# Mutational analysis of a nanobody designed against Petrotoga MoaD

The starting design is a 117-residue nanobody (VHH) modelled against the molybdenum biosynthesis protein MoaD from Petrotoga, which it meets with all three CDRs and part of its framework.

Target sequence: MKIKFFSLIKFDLNKDEVDYQLSGSKSVKEIIKLLDREFDNYFNRKLLKGGELKSGTIILLNGRNILHLQGLDTLVENKDEITIFPPSGGG

Starting design: QWQLVESGGGLVQAGGSLRLSCTASGFTVSDAITGWYRQTAGNEREWVAFIEINGDTYYADSVKGRFTISRDNAKNTVYLQMNSLKPEDTAVYYCAAITPDSSGFSWGQGTPVTVSS

Co-folded model of the target and the binder:
Amino acid sequence: MKIKFFSLIKFDLNKDEVDYQLSGSKSVKEIIKLLDREFDNYFNRKLLKGGELKSGTIILLNGRNILHLQGLDTLVENKDEITIFPPSGGG
Amino acid sequence: QWQLVESGGGLVQAGGSLRLSCTASGFTVSDAITGWYRQTAGNEREWVAFIEINGDTYYADSVKGRFTISRDNAKNTVYLQMNSLKPEDTAVYYCAAITPDSSGFSWGQGTPVTVSS
Repeated sequence: MKIKFFSLIKFDLNKDEVDYQLSGSKSVKEIIKLLDREFDNYFNRKLLKGGELKSGTIILLNGRNILHLQGLDTLVENKDEITIFPPSGGG
Repeated sequence: QWQLVESGGGLVQAGGSLRLSCTASGFTVSDAITGWYRQTAGNEREWVAFIEINGDTYYADSVKGRFTISRDNAKNTVYLQMNSLKPEDTAVYYCAAITPDSSGFSWGQGTPVTVSS
């Protein structure tokens, strides 16, 4: 599955995307944990507060905002594409 | 309810310039991530540039240094200034917008750009 990064994430990680092989369905929350293993907990720090999405975070599953699906519990499969925009604004 | 209307596309010689405009209605451009994608026949839409809600700008490597995205909040309009155009910039250019609460991207109809050698 492909995960694309935009905005400050591309800059901070110097990376546009990653590709992971999934053997079955995983939740978006589990995908964030996979990303955090590779990127030293970057995504938990940037995207989450108290286990929930920070205000302004956008995560798309095949172009659909997960807030209009099942949020962090939204299931994804190997054929899917995720796109991530962090909250805008510095900090 | 959201609408994006592009203008400014056309035919231009290599090395030339064009300025694309995208006027929004139904929402305020400074409340959204707005920007541009482009598409050639048989390919997926390619990201070109975004301007963030806070005004920060980001560009694809293929256009960095040649294209500039900007926003005029009084006109509710986003611009793409395209300089030093190359034949490989030939595409249909789409304005796009998204907010944290929207269901996905909103898209304009597209404006064709042809760069001839």

Numbering is sequential along each chain and follows no antibody scheme. On one side of the interface, binder I33, W47 and F50 together cover target F6, K10 and F85, while binder E52 and Y58 in CDR2 meet the loop around target S7. On the other side, CDR3 residues I98, P100 and F105 lie across target G56, I58, L60 and F85, and binder residues 100 to 103 form backbone hydrogen bonds with target N65 and H68.

All structures and binding effects described here come from computation, not measurement. Each trial mutates the current lead, which at first is the starting design.

## Trial 1. N54->G + Y58->W + S102->M

Binder N54 grazes target S88, G89 and G90, binder Y58 rests against target S7 and L8, and the backbone of binder S102 hydrogen-bonds to target N65. Following N54->G + Y58->W + S102->M, the binder is predicted to bind far less tightly, and the starting design is retained. The variant cannot be placed reliably on the target, and the loss cannot be assigned to any one mutation.

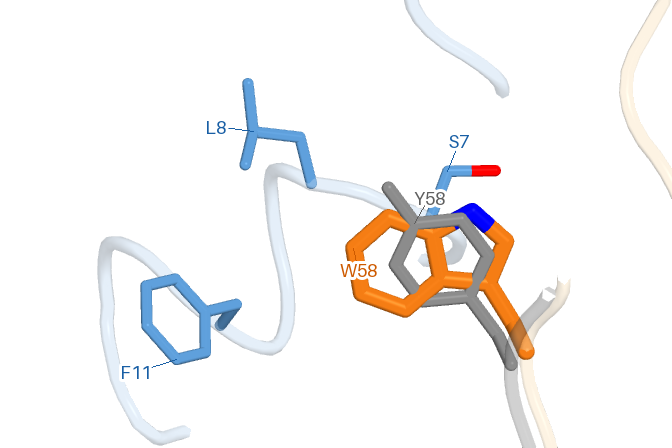
Y58->W beside target S7, L8 and F11, with the old side chain in gray, the new one in orange and target residues in blue. Only one of the repeated predictions is pictured each time, with dashes for its possible hydrogen bonds; some don't hold up in repeat predictions, and the text doesn't count them.

## Trial 2. E52->Y

Binder E52 in CDR2 hydrogen-bonds to target S7 and lies against target S88. The predicted effect of E52->Y is to reduce binding, so the current lead stands. The tyrosine still hydrogen-bonds to target S7, contacts both target serines and adds a hydrogen bond to the backbone of target P86. These contacts look favorable and do not explain the loss.

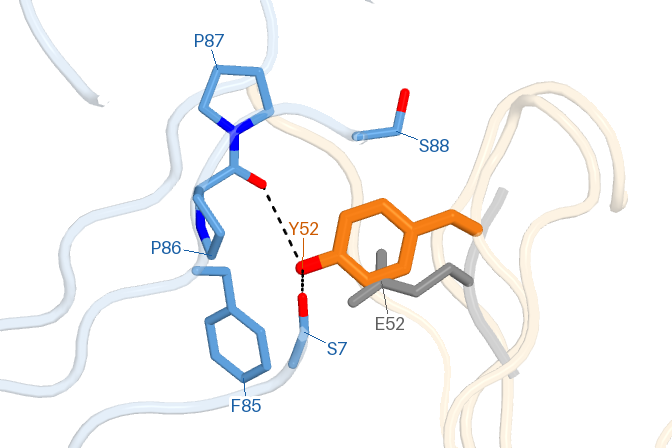
E52->Y with target S7, F85, P86, P87 and S88.

## Trial 3. S102->Y

Binder S102 in CDR3 bonds to target N65 through its backbone. Under S102->Y, the interface is expected to become far weaker, and the mutation is dropped. No dependable binding mode emerges. Because tyrosine offers the same backbone groups as serine, the likely problem is its bulk, which may keep the loop from settling against target N65.

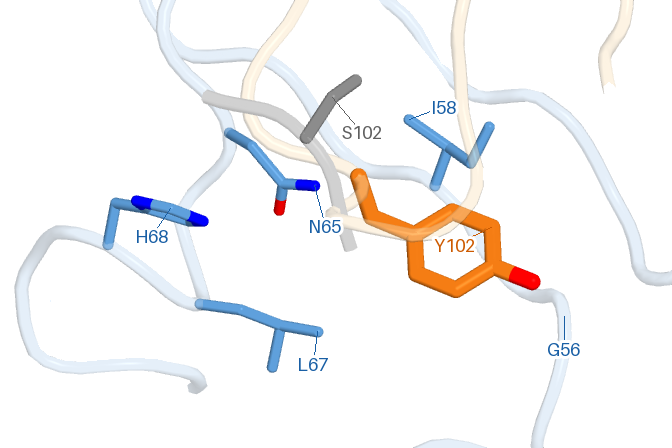
S102->Y laid onto the earlier design's pose, with target G56, I58, N65, L67 and H68.

## Trial 4. F50->D + P100->R + F105->W

Binder F50 contacts target F6 and F85, and binder F105 contacts target L60 and F85. Binder P100 sits on target G56 and I58, with a backbone hydrogen bond to target N65. With F50->D + P100->R + F105->W, modelled binding drops sharply, leaving the current lead in place. The variant's position is uncertain. Putting two charges against largely nonpolar surface is plausibly costly, though the larger ring at 105 may also contribute.

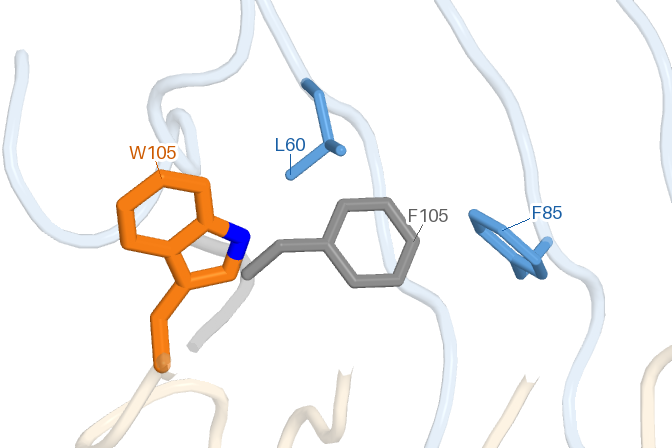
F105->W laid onto the earlier design's pose, with target L60 and F85.

## Trial 5. Y58->D + T99->A + S103->E

Binder Y58 lies against target S7 and L8, while binder T99 only brushes target I58 and N65. Binder S103 pairs backbone to backbone with target N65 and contacts target H68. The predicted affinity of the Y58->D + T99->A + S103->E variant increases, and it becomes the current lead, with all three mutations carried forward.

Binder D58 gives up the tyrosine's packing and forms a salt bridge with target K10, whereas A99 and E103 keep their predecessors' contacts. Pairing a carboxylate with this helical lysine is a plausible source of the gain, but the trial does not separate the three changes.

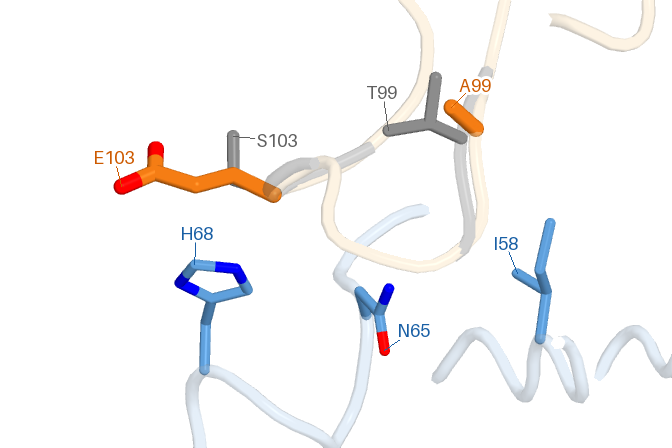
S103->E and T99->A with target I58, N65 and H68.

## Trial 6. Y59->Q

Binder Y59 in CDR2 makes only marginal contact with target K10. The Y59->Q variant is predicted to bind far worse and is discarded. It has no well-defined placement on the target. So slight a contact does not account for this, although the tyrosine may help support the nanobody's own structure around CDR2.

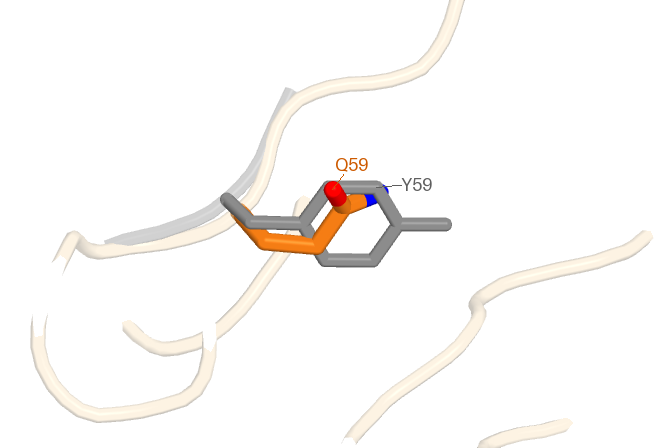
Y59->Q laid onto the earlier design's pose, with no target residue near enough to be drawn.

## Trial 7. D58->Y + P100->E + S102->G

Binder D58 pairs with target K10, binder P100 covers target G56 and I58, and the backbones of P100 and S102 bond to target N65. Following D58->Y + P100->E + S102->G, the binder is expected to hold the target far less tightly, and the current lead is unchanged. No reliable complex is obtained. Since the starting design accommodates Y58, suspicion falls mainly on CDR3, where losing a proline and gaining a glycine could loosen the loop.

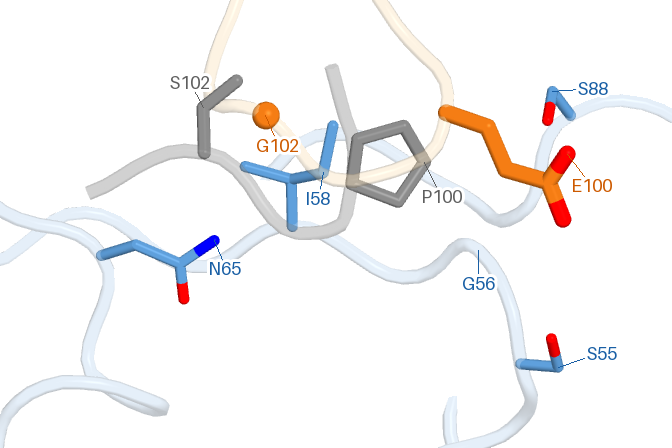
P100->E and S102->G with target S55, G56, I58, N65 and S88.

## Trial 8. N54->R + P100->L + E103->R

Binder N54 skims target S88 and G89. Binder P100 contacts target G56, I58 and N65, and binder E103 contacts target N65 and H68. Relative to the current lead, N54->R + P100->L + E103->R greatly reduces computed binding and is not kept. The new contacts cannot be established. Leucine is nonpolar but lacks proline's backbone restraint, and an arginine at 103 might be repelled by target R64, though neither effect is isolated.

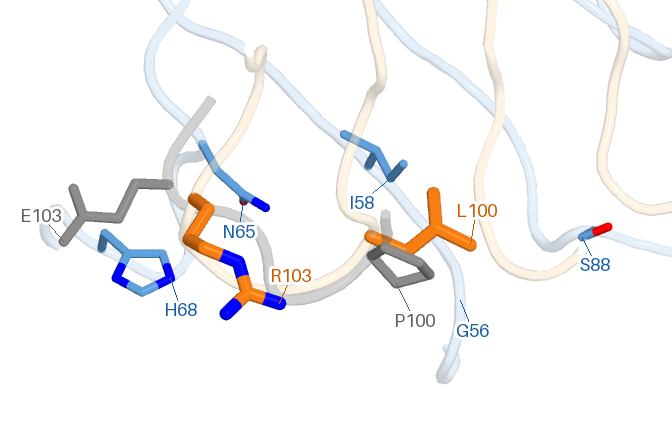
P100->L and E103->R laid onto the earlier design's pose, with target G56, I58, N65, H68 and S88.

## Trial 9. E52->L + I98->W + D101->H

Binder E52 hydrogen-bonds to target S7, binder I98 fits against target I58 and L60, and the backbone of binder D101 bonds to target H68. Under E52->L + I98->W + D101->H, the modelled interface becomes much weaker, and the variant is set aside. It finds no convincing orientation. A leucine side chain cannot hydrogen-bond and tryptophan may be too large for the space over the target's strands, but any of the three could be responsible.

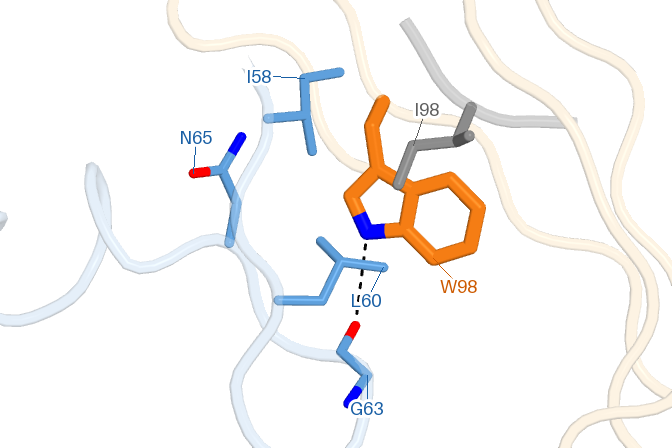
I98->W with target I58, L60, G63 and N65.

## Trial 10. F50->Y + N54->G + P100->E

Binder F50 meets the rings of target F6 and F85, binder N54 grazes target S88 and G89, and binder P100 contacts target G56, I58 and N65. With F50->Y + N54->G + P100->E, predicted binding falls steeply, so the current lead stays. The bound arrangement is unresolved. Every variant lacking P100 fares this way, which suggests that its rigid ring matters, although it is never replaced alone.

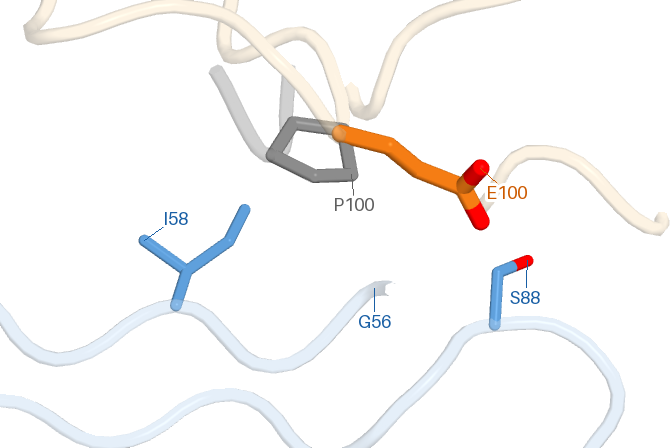
P100->E laid onto the earlier design's pose, with target G56, I58 and S88.

## Trial 11. F105->D

Binder F105 in CDR3 lies against target L60 and F85. The computed affinity of the F105->D variant decreases greatly, and the phenylalanine is retained. The variant cannot be positioned with confidence. Aspartate is short and costly to strip of water, so it probably cannot replace an aromatic ring on this hydrophobic patch.

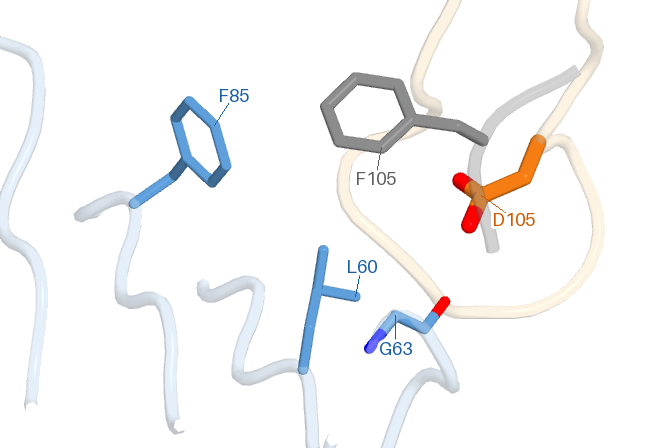
F105->D laid onto the earlier design's pose, with target L60, G63 and F85.

## Trial 12. I53->T + N54->D + E103->D

Binder I53 lightly touches target S88, and binder N54 brushes target S88 and G89. Binder E103 bonds to the backbone of target N65 and rests on target H68. The I53->T + N54->D + E103->D variant is predicted to bind worse and is not adopted.

Binder T53 gains a hydrogen bond to target S88, D54 remains peripheral, and D103 keeps the earlier contacts while adding a salt bridge to target R64. The contacts do not explain the decline, though polar pairs at an interface's edge may return less than they cost in lost hydration.

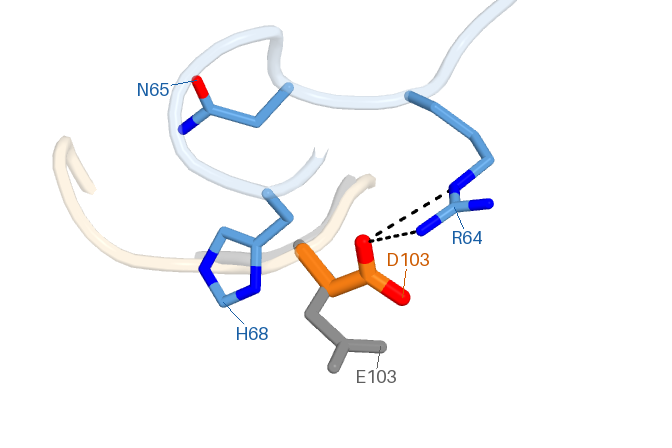
E103->D with target R64, N65 and H68.

## Trial 13. A99->R

Binder A99 in CDR3 has only glancing contact with target I58 and N65. Following A99->R, the binder is predicted to bind less tightly, so alanine stays. Arginine makes the same faint contacts, leaving the cause unclear. With both threonine and alanine accommodated here, a long, positive side chain may simply suit the loop less well.

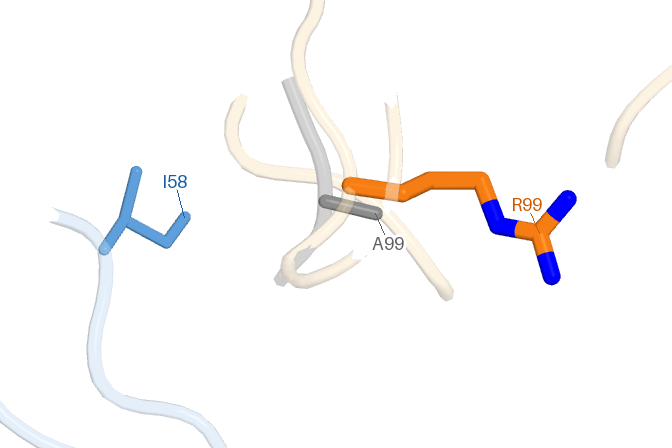
A99->R with target I58.

## Trial 14. E52->Y

In the current lead, binder E52 hydrogen-bonds to target S7 but no longer lies against target S88. The predicted effect of E52->Y here is to improve binding, and the variant becomes the current lead. Binder Y52 hydrogen-bonds to the backbone of target S7 and presses against target S7 and F85.

The same mutation lowers predicted binding in trial 2, so its value depends on the changes introduced in trial 5. One possibility is that replacing binder Y58, also a neighbor of target S7, with the smaller aspartate lets the new ring join the aromatic cluster around target F85.

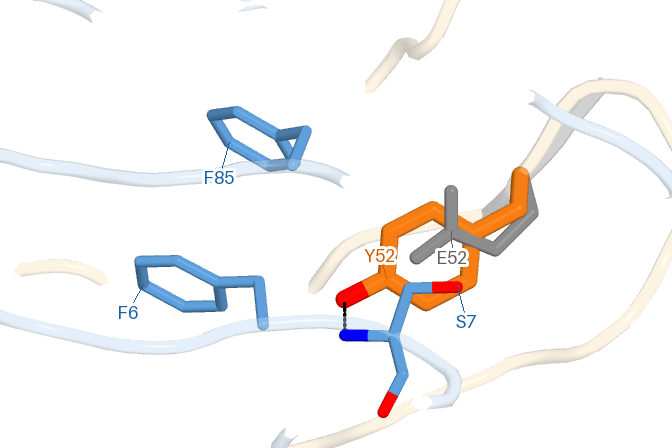
E52->Y with target F6, S7 and F85.

## Trial 15. F105->W

Binder F105 still covers target L60 and F85. Under F105->W, the interface is predicted to become far weaker, and the current lead is kept. The nanobody adopts a different pose, in which W105 contacts target I58, P87 and S88 and hydrogen-bonds to the backbone of target P86. The indole probably does not fit the original site. Together with trial 11, this suggests that the position needs both hydrophobicity and a size near that of phenylalanine.

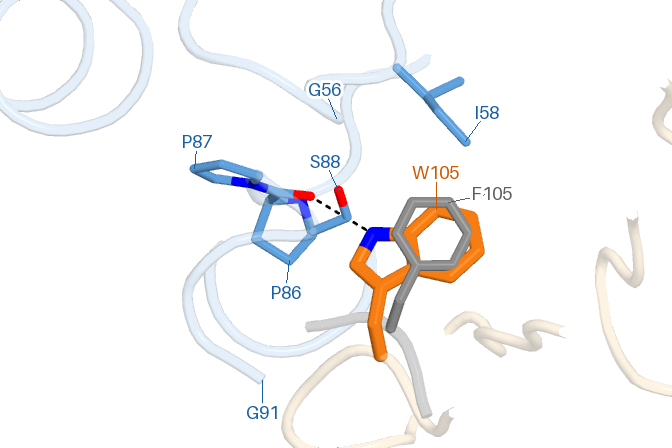
F105->W with the old binder laid onto the new pose, showing target G56, I58, P86, P87, S88 and G91.

## Trial 16. I53->K + D58->K + D101->F

Binder I53 skims target S88, binder D58 lies against target K10 in a salt bridge, and the backbone of binder D101 bonds to target H68. With I53->K + D58->K + D101->F, modelled binding drops heavily, and the mutations are discarded. No trustworthy placement results. A lysine facing target K10 would turn attraction into repulsion, although the other two mutations may share the blame.

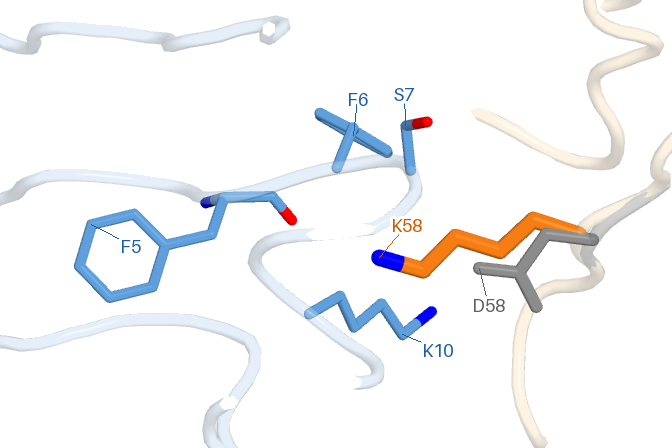
D58->K laid onto the earlier design's pose, with target F5, F6, S7 and K10.

## Final design

The best design is the lead from trial 14, which differs from the start by E52->Y + Y58->D + T99->A + S103->E. It is predicted to bind far better than the starting design, and its interface is modelled with confidence.

Final sequence: QWQLVESGGGLVQAGGSLRLSCTASGFTVSDAITGWYRQTAGNEREWVAFIYINGDTDYADSVKGRFTISRDNAKNTVYLQMNSLKPEDTAVYYCAAIAPDSEGFSWGQGTPVTVSS

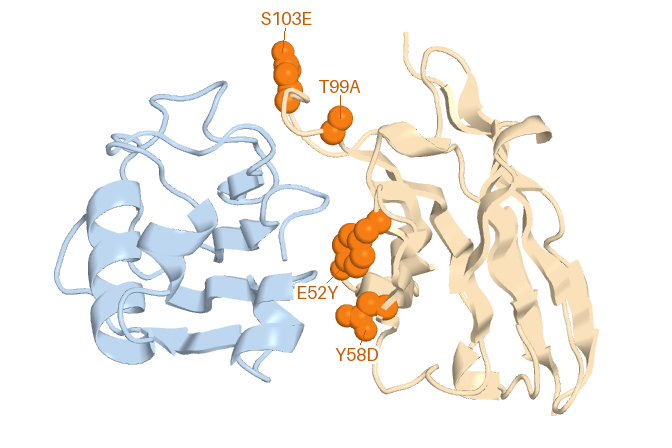
The whole final complex, with the target in pale blue, the binder in pale orange and the side chains that differ from the start as orange spheres.

## What this target wants from a binder

The predictions favor closely fitted nonpolar side chains over target F6, I58, L60 and F85, supplied by binder I33, W47, F50, I98, P100 and F105. The evidence is most direct at binder position 105, where both a small acid and a larger aromatic are strongly disfavored.

They also favor a CDR3 that presents the backbone of residues 100 to 103 to target N65 and H68. Proline at 100 and serine at 102 appear worth preserving, with a small residue at 99. Serine and glutamate both support the backbone pairing at 103.

In CDR2, the preferred combination is an acid at 58, facing target K10, and tyrosine at 52, against target S7 and F85. That tyrosine helps only in the design already carrying D58, A99 and E103, so a rejected mutation can merit another trial once its surroundings change.

The predictions argue against charge on the hydrophobic patch, bulk at binder position 102, arginine at 99 and glutamine in place of Y59. Less directly, they disfavor positive charge at binder positions 58 and 103. Extra hydrogen bonds or salt bridges at the rim do not by themselves ensure tighter predicted binding.